Engineer: Which surface does this minibinder cover on the ricin B lectin domain-containing protein from Burkholderia?

Target: MSQYIIEYAAQKNFAIGVTDKMAGKSVVLLDLRKNPDPSKYIWEVQDDFTIALHSSSDNLIIDAANLTDQSPLILSTYDPDNVTKTQKWRYKDSFFKNDTNTKYCIDLDNRKVSDGSTIWVYTSNGSPAQQWILSPYSSQFVEQLTNLK

Starting binder: MSEEELEKEIEERRKEAKKIFKEALKYFKEAEKDPKIKEKLEEEFDRAYSLVLKILFPPEDLEDELKQLEELIKEAEELLEEIKRKFEEAKSQ

Predicted starting complex, target first:
């Protein structure tokens, strides 16, 4: 079992997601309060360090066009026989660092916590903009939500 | 209807919805024990999650909230019946 909501650690109800489930489209921060369709933000963190959109029929993964500061994250078509260095991310201690070059990590543009905010590659600096929680997408998760009613 | 009456009706509807979701969760917990059953209920699980979110984050206007809640309860009841049917079919195979 490897299905997760990747939540922004510093502020509740925000998660890594997409507005369009197509290759080339941006990966952004979503406000869960405005986005009840989980197919836009349920991810599988795979053994080859790719992060796949679970409900995608197009087999889409998180990619960075470049490993440089401020390069936006995008969706790319997954080819398990040819995973590039821009598609490999290791989760450890709340950070997603690039597997090939740990200088870079997944970062929220200027800590701008709003629906649709840019998520990009940035030099690792340990700030809250770079900290994420993997929350398992399970009946236990839904049960905890109903208990908040 | 007064704000007090709307708030009381909303609270009663929330309790009704909670009861439906508690029952649905019993099926999902059982389904998670068998990957084949879990796979057959993935769409229903996503719908249940979506309905829970809509109830937790309602519109600000109380009349709109009550109207939405009544619609969501009907959807939740239909979803629960679909969960039961699919669970029993998957279990019998």

Analyst: Two binder helices lie across the target's C-terminal helical stretch, from Y137 onward, and the neighbouring patch around P36 and P38. All structures and binding effects here are computed, and none is measured.

Engineer: What does F45L do in the binder's second helix?

Analyst: Predicted affinity falls. F45 rests against target Y137, S138, S139 and V142, while leucine reaches only Y137 and S138. The smaller side chain probably covers too little of this surface.

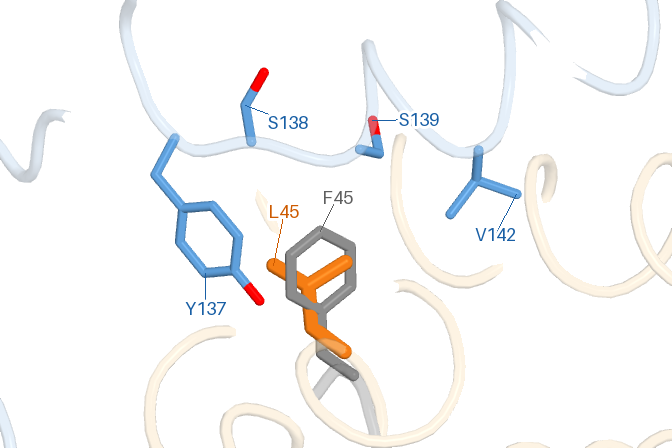
F45L beside target Y137, S138, S139 and V142, with the old side chain gray, the new one orange and target residues blue. Dashes in these pictures mark polar contacts in a single prediction; the discussion ignores those that don't recur across predictions.

Engineer: And Y49I, one helical turn along?

Analyst: It is predicted to bind more weakly. Y49 nestles among target I5, P38, Y41, Y137, F141, V142 and L145, and hydrogen-bonds to Y41. Isoleucine loses I5 and Y41, suggesting that it is too short to span this largely hydrophobic pocket.

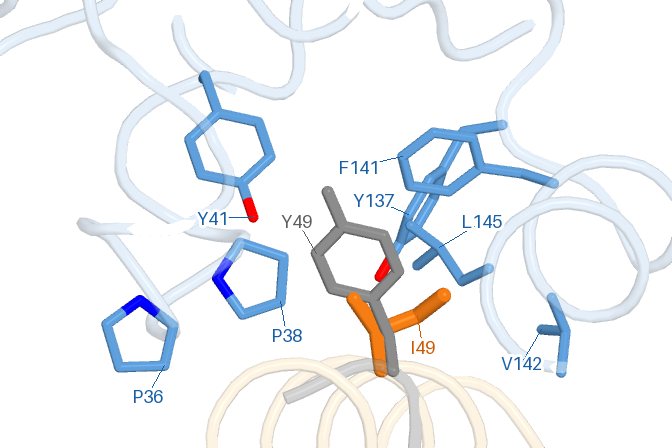
Y49I among target residues including P38, Y41, Y137 and F141.

Engineer: What about F28S, in the first helix?

Analyst: That variant is far less likely to bind, by the model. F28 only grazes target S139, and serine makes no lasting contact. Yet the binder shifts, and its K29 loses a salt bridge to target E143. Perhaps the ring supports the binder's own helix packing.

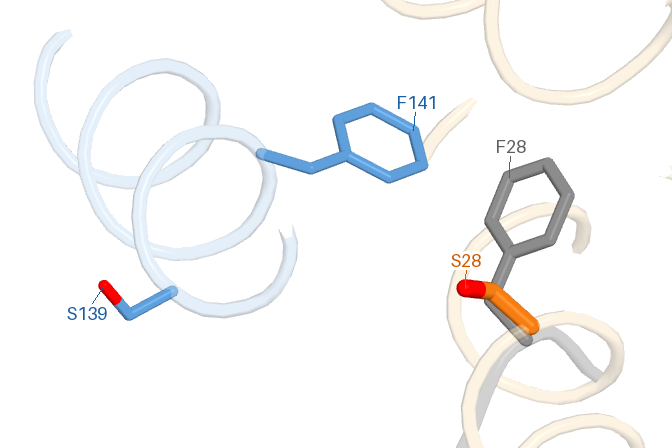
F28S near target S139 and F141.

Engineer: How does A17F fare, earlier in that helix?

Analyst: The swap is predicted to be deleterious. Alanine has no stable contact with the target, whereas phenylalanine meets target L148, as binder L56 now does too. These gains don't explain the result, though the ring may crowd its surroundings.

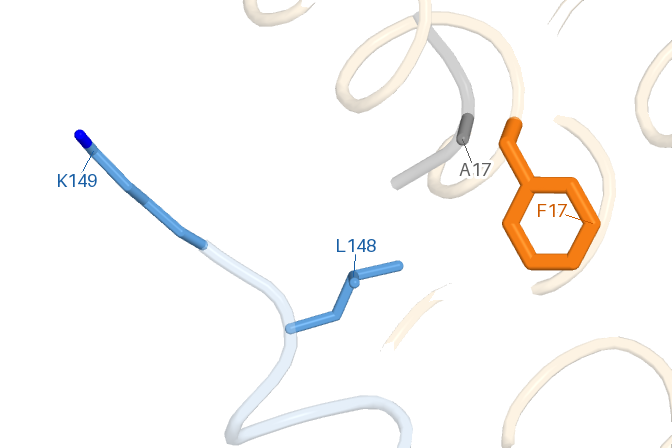
A17F near target L148 and K149.

Engineer: What happens with L56N, at the end of the second helix?

Analyst: Predicted affinity decreases. Leucine lies against target L145 and K149, while asparagine hydrogen-bonds to target Q144 and touches L148. The binder also moves, losing its K29 salt bridge. The new hydrogen bonds apparently cannot replace leucine's nonpolar fit.

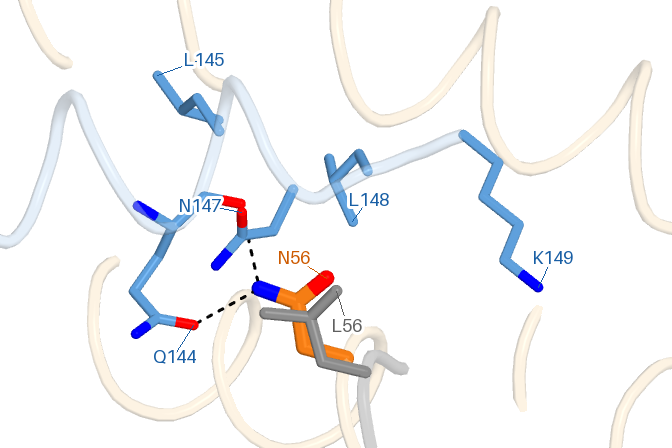
L56N with target Q144, L145, N147, L148 and K149.

Engineer: And L25V, back in the first helix?

Analyst: By the model, it is less likely to bind. Leucine reaches target S139, V142 and E143, but the shorter valine meets only F141. The binder settles differently, without the K29 salt bridge or the hydrogen bonds from its E32 to target S139. Leucine's extra reach seems to matter.

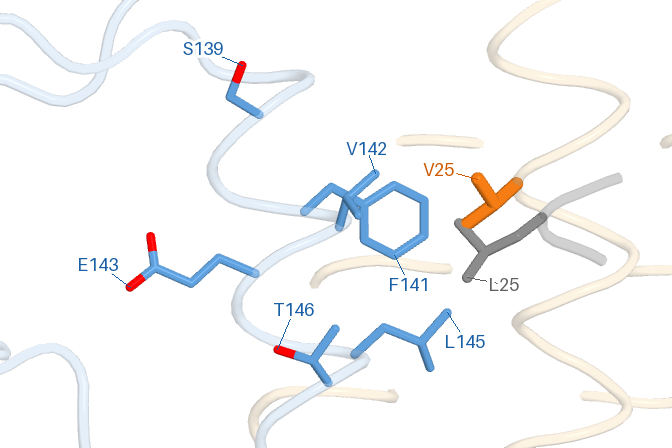
L25V near target residues including S139, F141, V142 and E143.

Engineer: What does a charged side chain do, in A17R?

Analyst: Predicted affinity drops. Unlike alanine, arginine brushes target T146 and K149, but binder Y49 loses its hydrogen bond to target Y41, and binder K54 leaves target P36. Since phenylalanine also fares worse here, the position may simply suit a small residue.

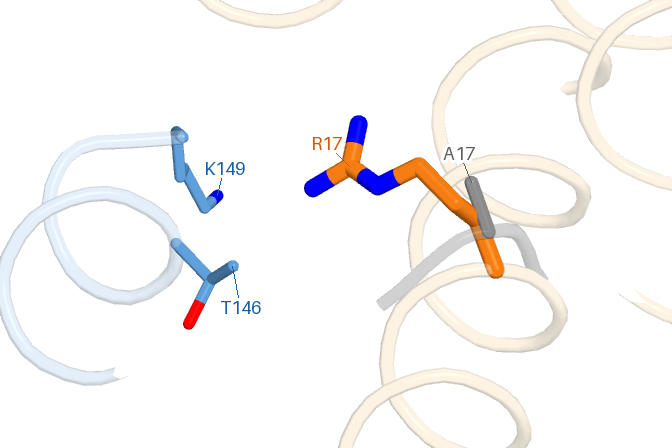
A17R near target T146 and K149.

Engineer: How about Y49H?

Analyst: It is predicted to be strongly deleterious. Histidine keeps the hydrogen bond to target Y41 and the packing with P38, Y137 and F141, but loses I5, V142 and L145. That suggests the pocket needs a large hydrophobic ring more than a hydrogen bond.

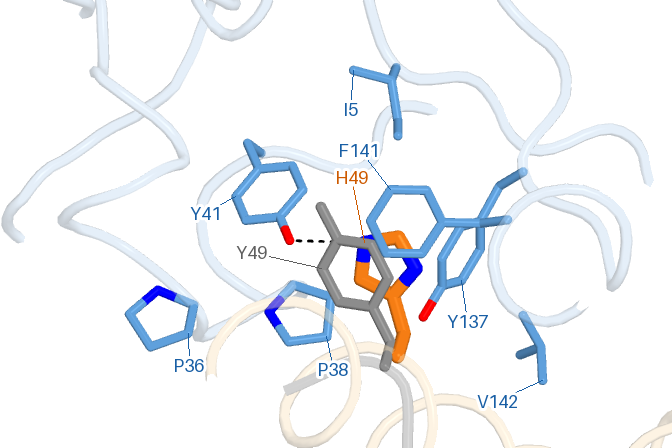
Y49H among target residues including I5, P38, Y41, Y137 and F141.

Engineer: What comes of reversing a charge with D46R?

Analyst: The variant is predicted to bind more weakly. Aspartate touches target P38 and hydrogen-bonds to target Y137. Arginine keeps only P38, probably because it cannot accept a hydrogen bond from the tyrosine hydroxyl as a carboxylate can.

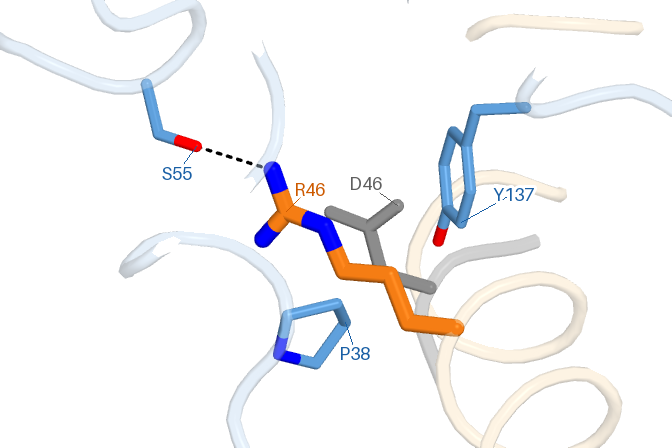
D46R near target P38, S55 and Y137.

Engineer: And E32F, in the first helix?

Analyst: Predicted affinity rises, and this becomes the baseline. Glutamate hydrogen-bonds to the side chain and backbone of target S139, whereas phenylalanine lies against S138. The binder shifts and gives up its K29 salt bridge. Its F21 and L25 now meet target L145 and F141 respectively, and its K18 hydrogen-bonds to the target's L148 backbone. Similar shifts accompany F28S and L56N, so the movement alone cannot explain the gain, and the new ring's packing may contribute.

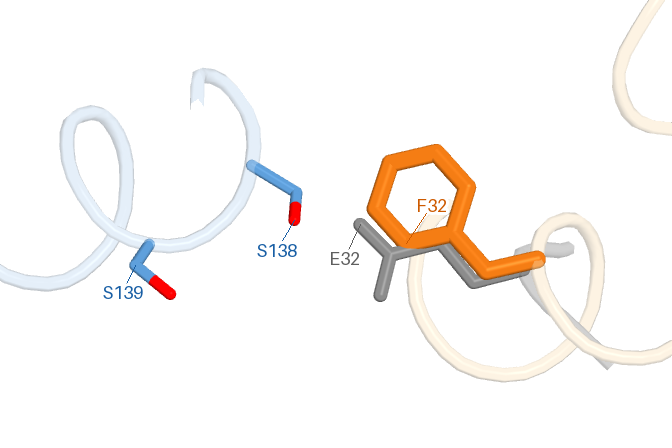
E32F beside target S138 and S139.

Engineer: With F32 in place, what does F45E do?

Analyst: That variant is much less likely to bind, by the model. In this baseline, F45 sits against target Y137, S138 and F141. With glutamate, no reliable binding arrangement emerges, so its contacts are unknown. Burying a charge against those aromatic rings would plausibly be costly.

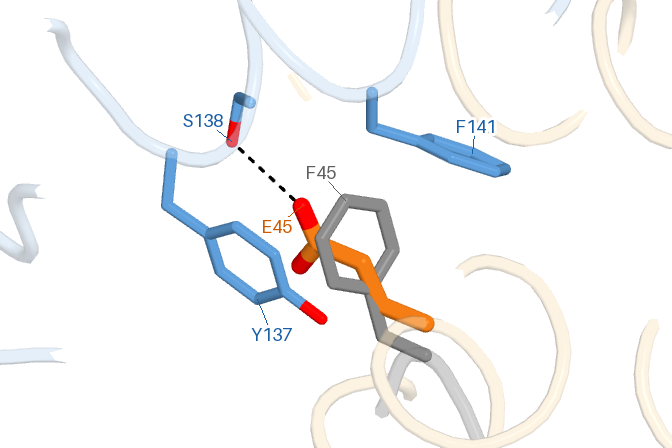
F45E with target Y137, S138 and F141.

Engineer: What about E42D, in the second helix?

Analyst: It is predicted to be neutral, so the baseline keeps glutamate. E42 only skims target Q3 and H54, and aspartate skims Q3 alone, while binder D46 gains a hydrogen bond to H54. This peripheral position seems to accept either acid.

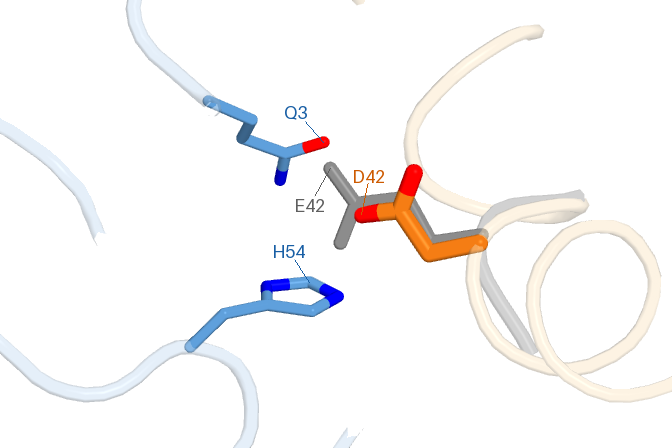
E42D near target Q3 and H54.

Engineer: How does Y49F compare?

Analyst: It is predicted to bind more tightly and joins E32F in the baseline. Both rings contact target I5, P38, Y41, Y137, Q140, F141 and Q144, so the contacts don't explain the gain. However, tyrosine no longer hydrogen-bonds to Y41 in the shifted arrangement. Removing its hydroxyl may spare the cost of burying an unpaired polar group.

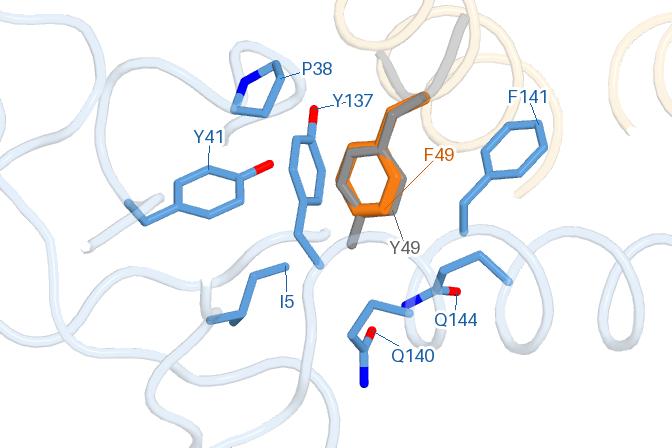
Y49F among target I5, P38, Y41, Y137, Q140, F141 and Q144.

Engineer: And L56M?

Analyst: Predicted affinity falls sharply. Leucine now fits against target Q144, N147 and L148, and methionine loses Q144. Elsewhere, binder D46 parts from target P38, and binder F49 from target Y41. Taken with the asparagine result, this suggests that leucine's branched shape matters as well as its hydrophobicity.

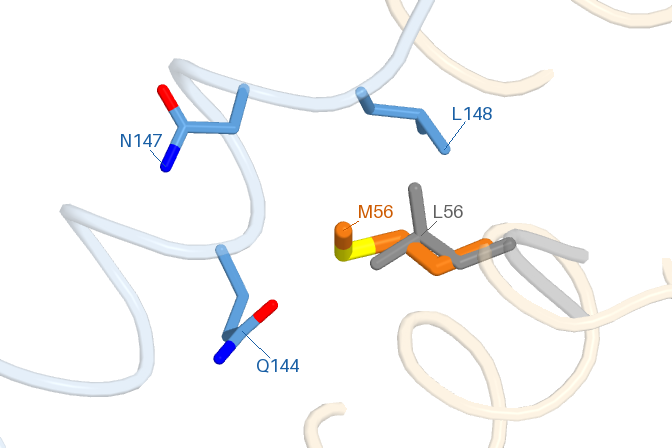
L56M beside target Q144, N147 and L148.

Engineer: What does D46K do?

Analyst: The swap is predicted to be deleterious. Lysine touches target P38, I42 and Y137, but lacks aspartate's hydrogen bond to Y137. As with arginine, a long positive side chain appears to be a poor substitute for the short acceptor.

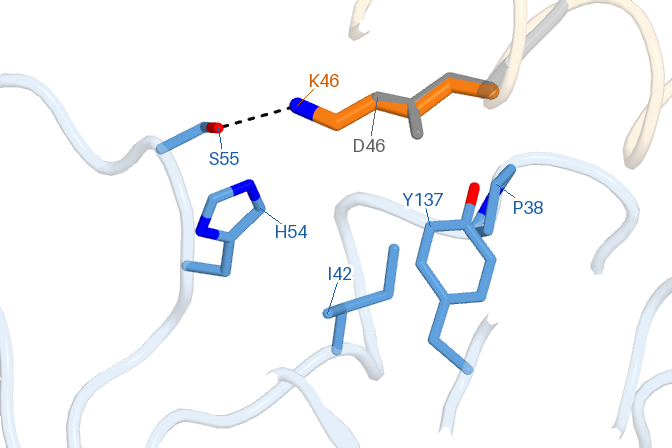
D46K near target residues including P38, I42 and Y137.

Engineer: How about K22M, in the first helix?

Analyst: Predicted affinity is essentially unchanged, and lysine stays. It just grazes target L145, while methionine packs against that leucine, as binder V52 now does too. The extra nonpolar contact brings no evident benefit.

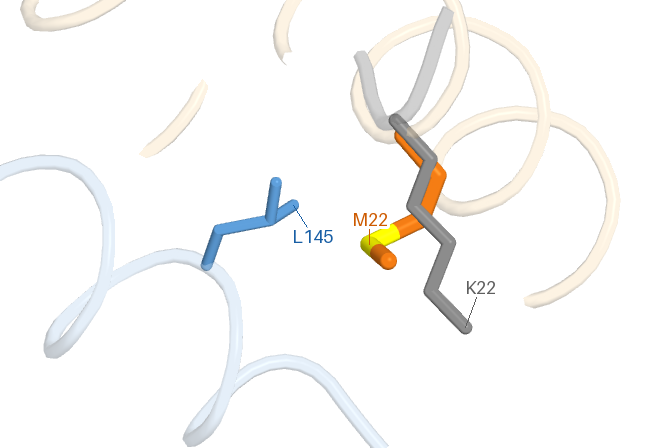
K22M beside target L145.

Engineer: Which design comes out best overall?

Analyst: The one carrying E32F/Y49F. It is much more likely to bind than the starting design, by the model, and its interface is predicted with confidence.

Final binder: MSEEELEKEIEERRKEAKKIFKEALKYFKEAFKDPKIKEKLEEEFDRAFSLVLKILFPPEDLEDELKQLEELIKEAEELLEEIKRKFEEAKSQ

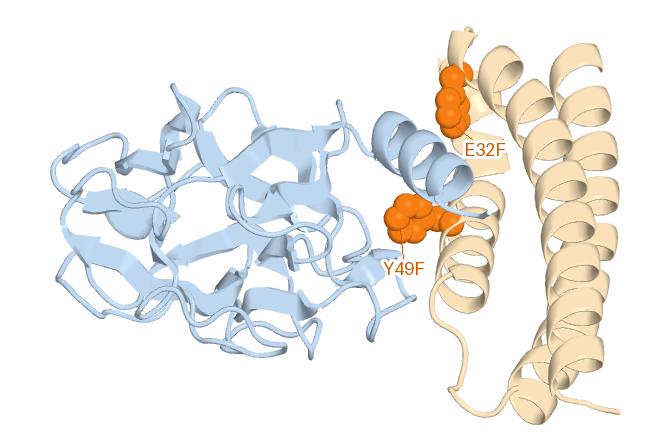
The final complex, with the target pale blue, the binder pale orange and the side chains that differ from the start as orange spheres.

Engineer: So what does this target want from a binder?

Analyst: The predictions favor large hydrophobic side chains along the target's C-terminal helical stretch. Binder F49 fills the pocket lined by target I5, P38, Y41, Y137 and F141, while F45 covers Y137, S138 and F141, and F32 meets S138. Leucine is favored at binder position 25, against target F141 and V142, and at 56, against Q144, N147 and L148. Binder D46 supplies a short hydrogen-bond acceptor for target Y137. F28 and the small A17 are worth keeping despite little direct contact in the starting design, while binder positions 22 and 42 tolerate the swaps tried.

The predictions argue against smaller or more polar residues at binder positions 45 and 49, shortening 25, asparagine or methionine at 56, positive charge at 46 and bulk at 17. Added contacts or hydrogen bonds alone do not ensure tighter predicted binding.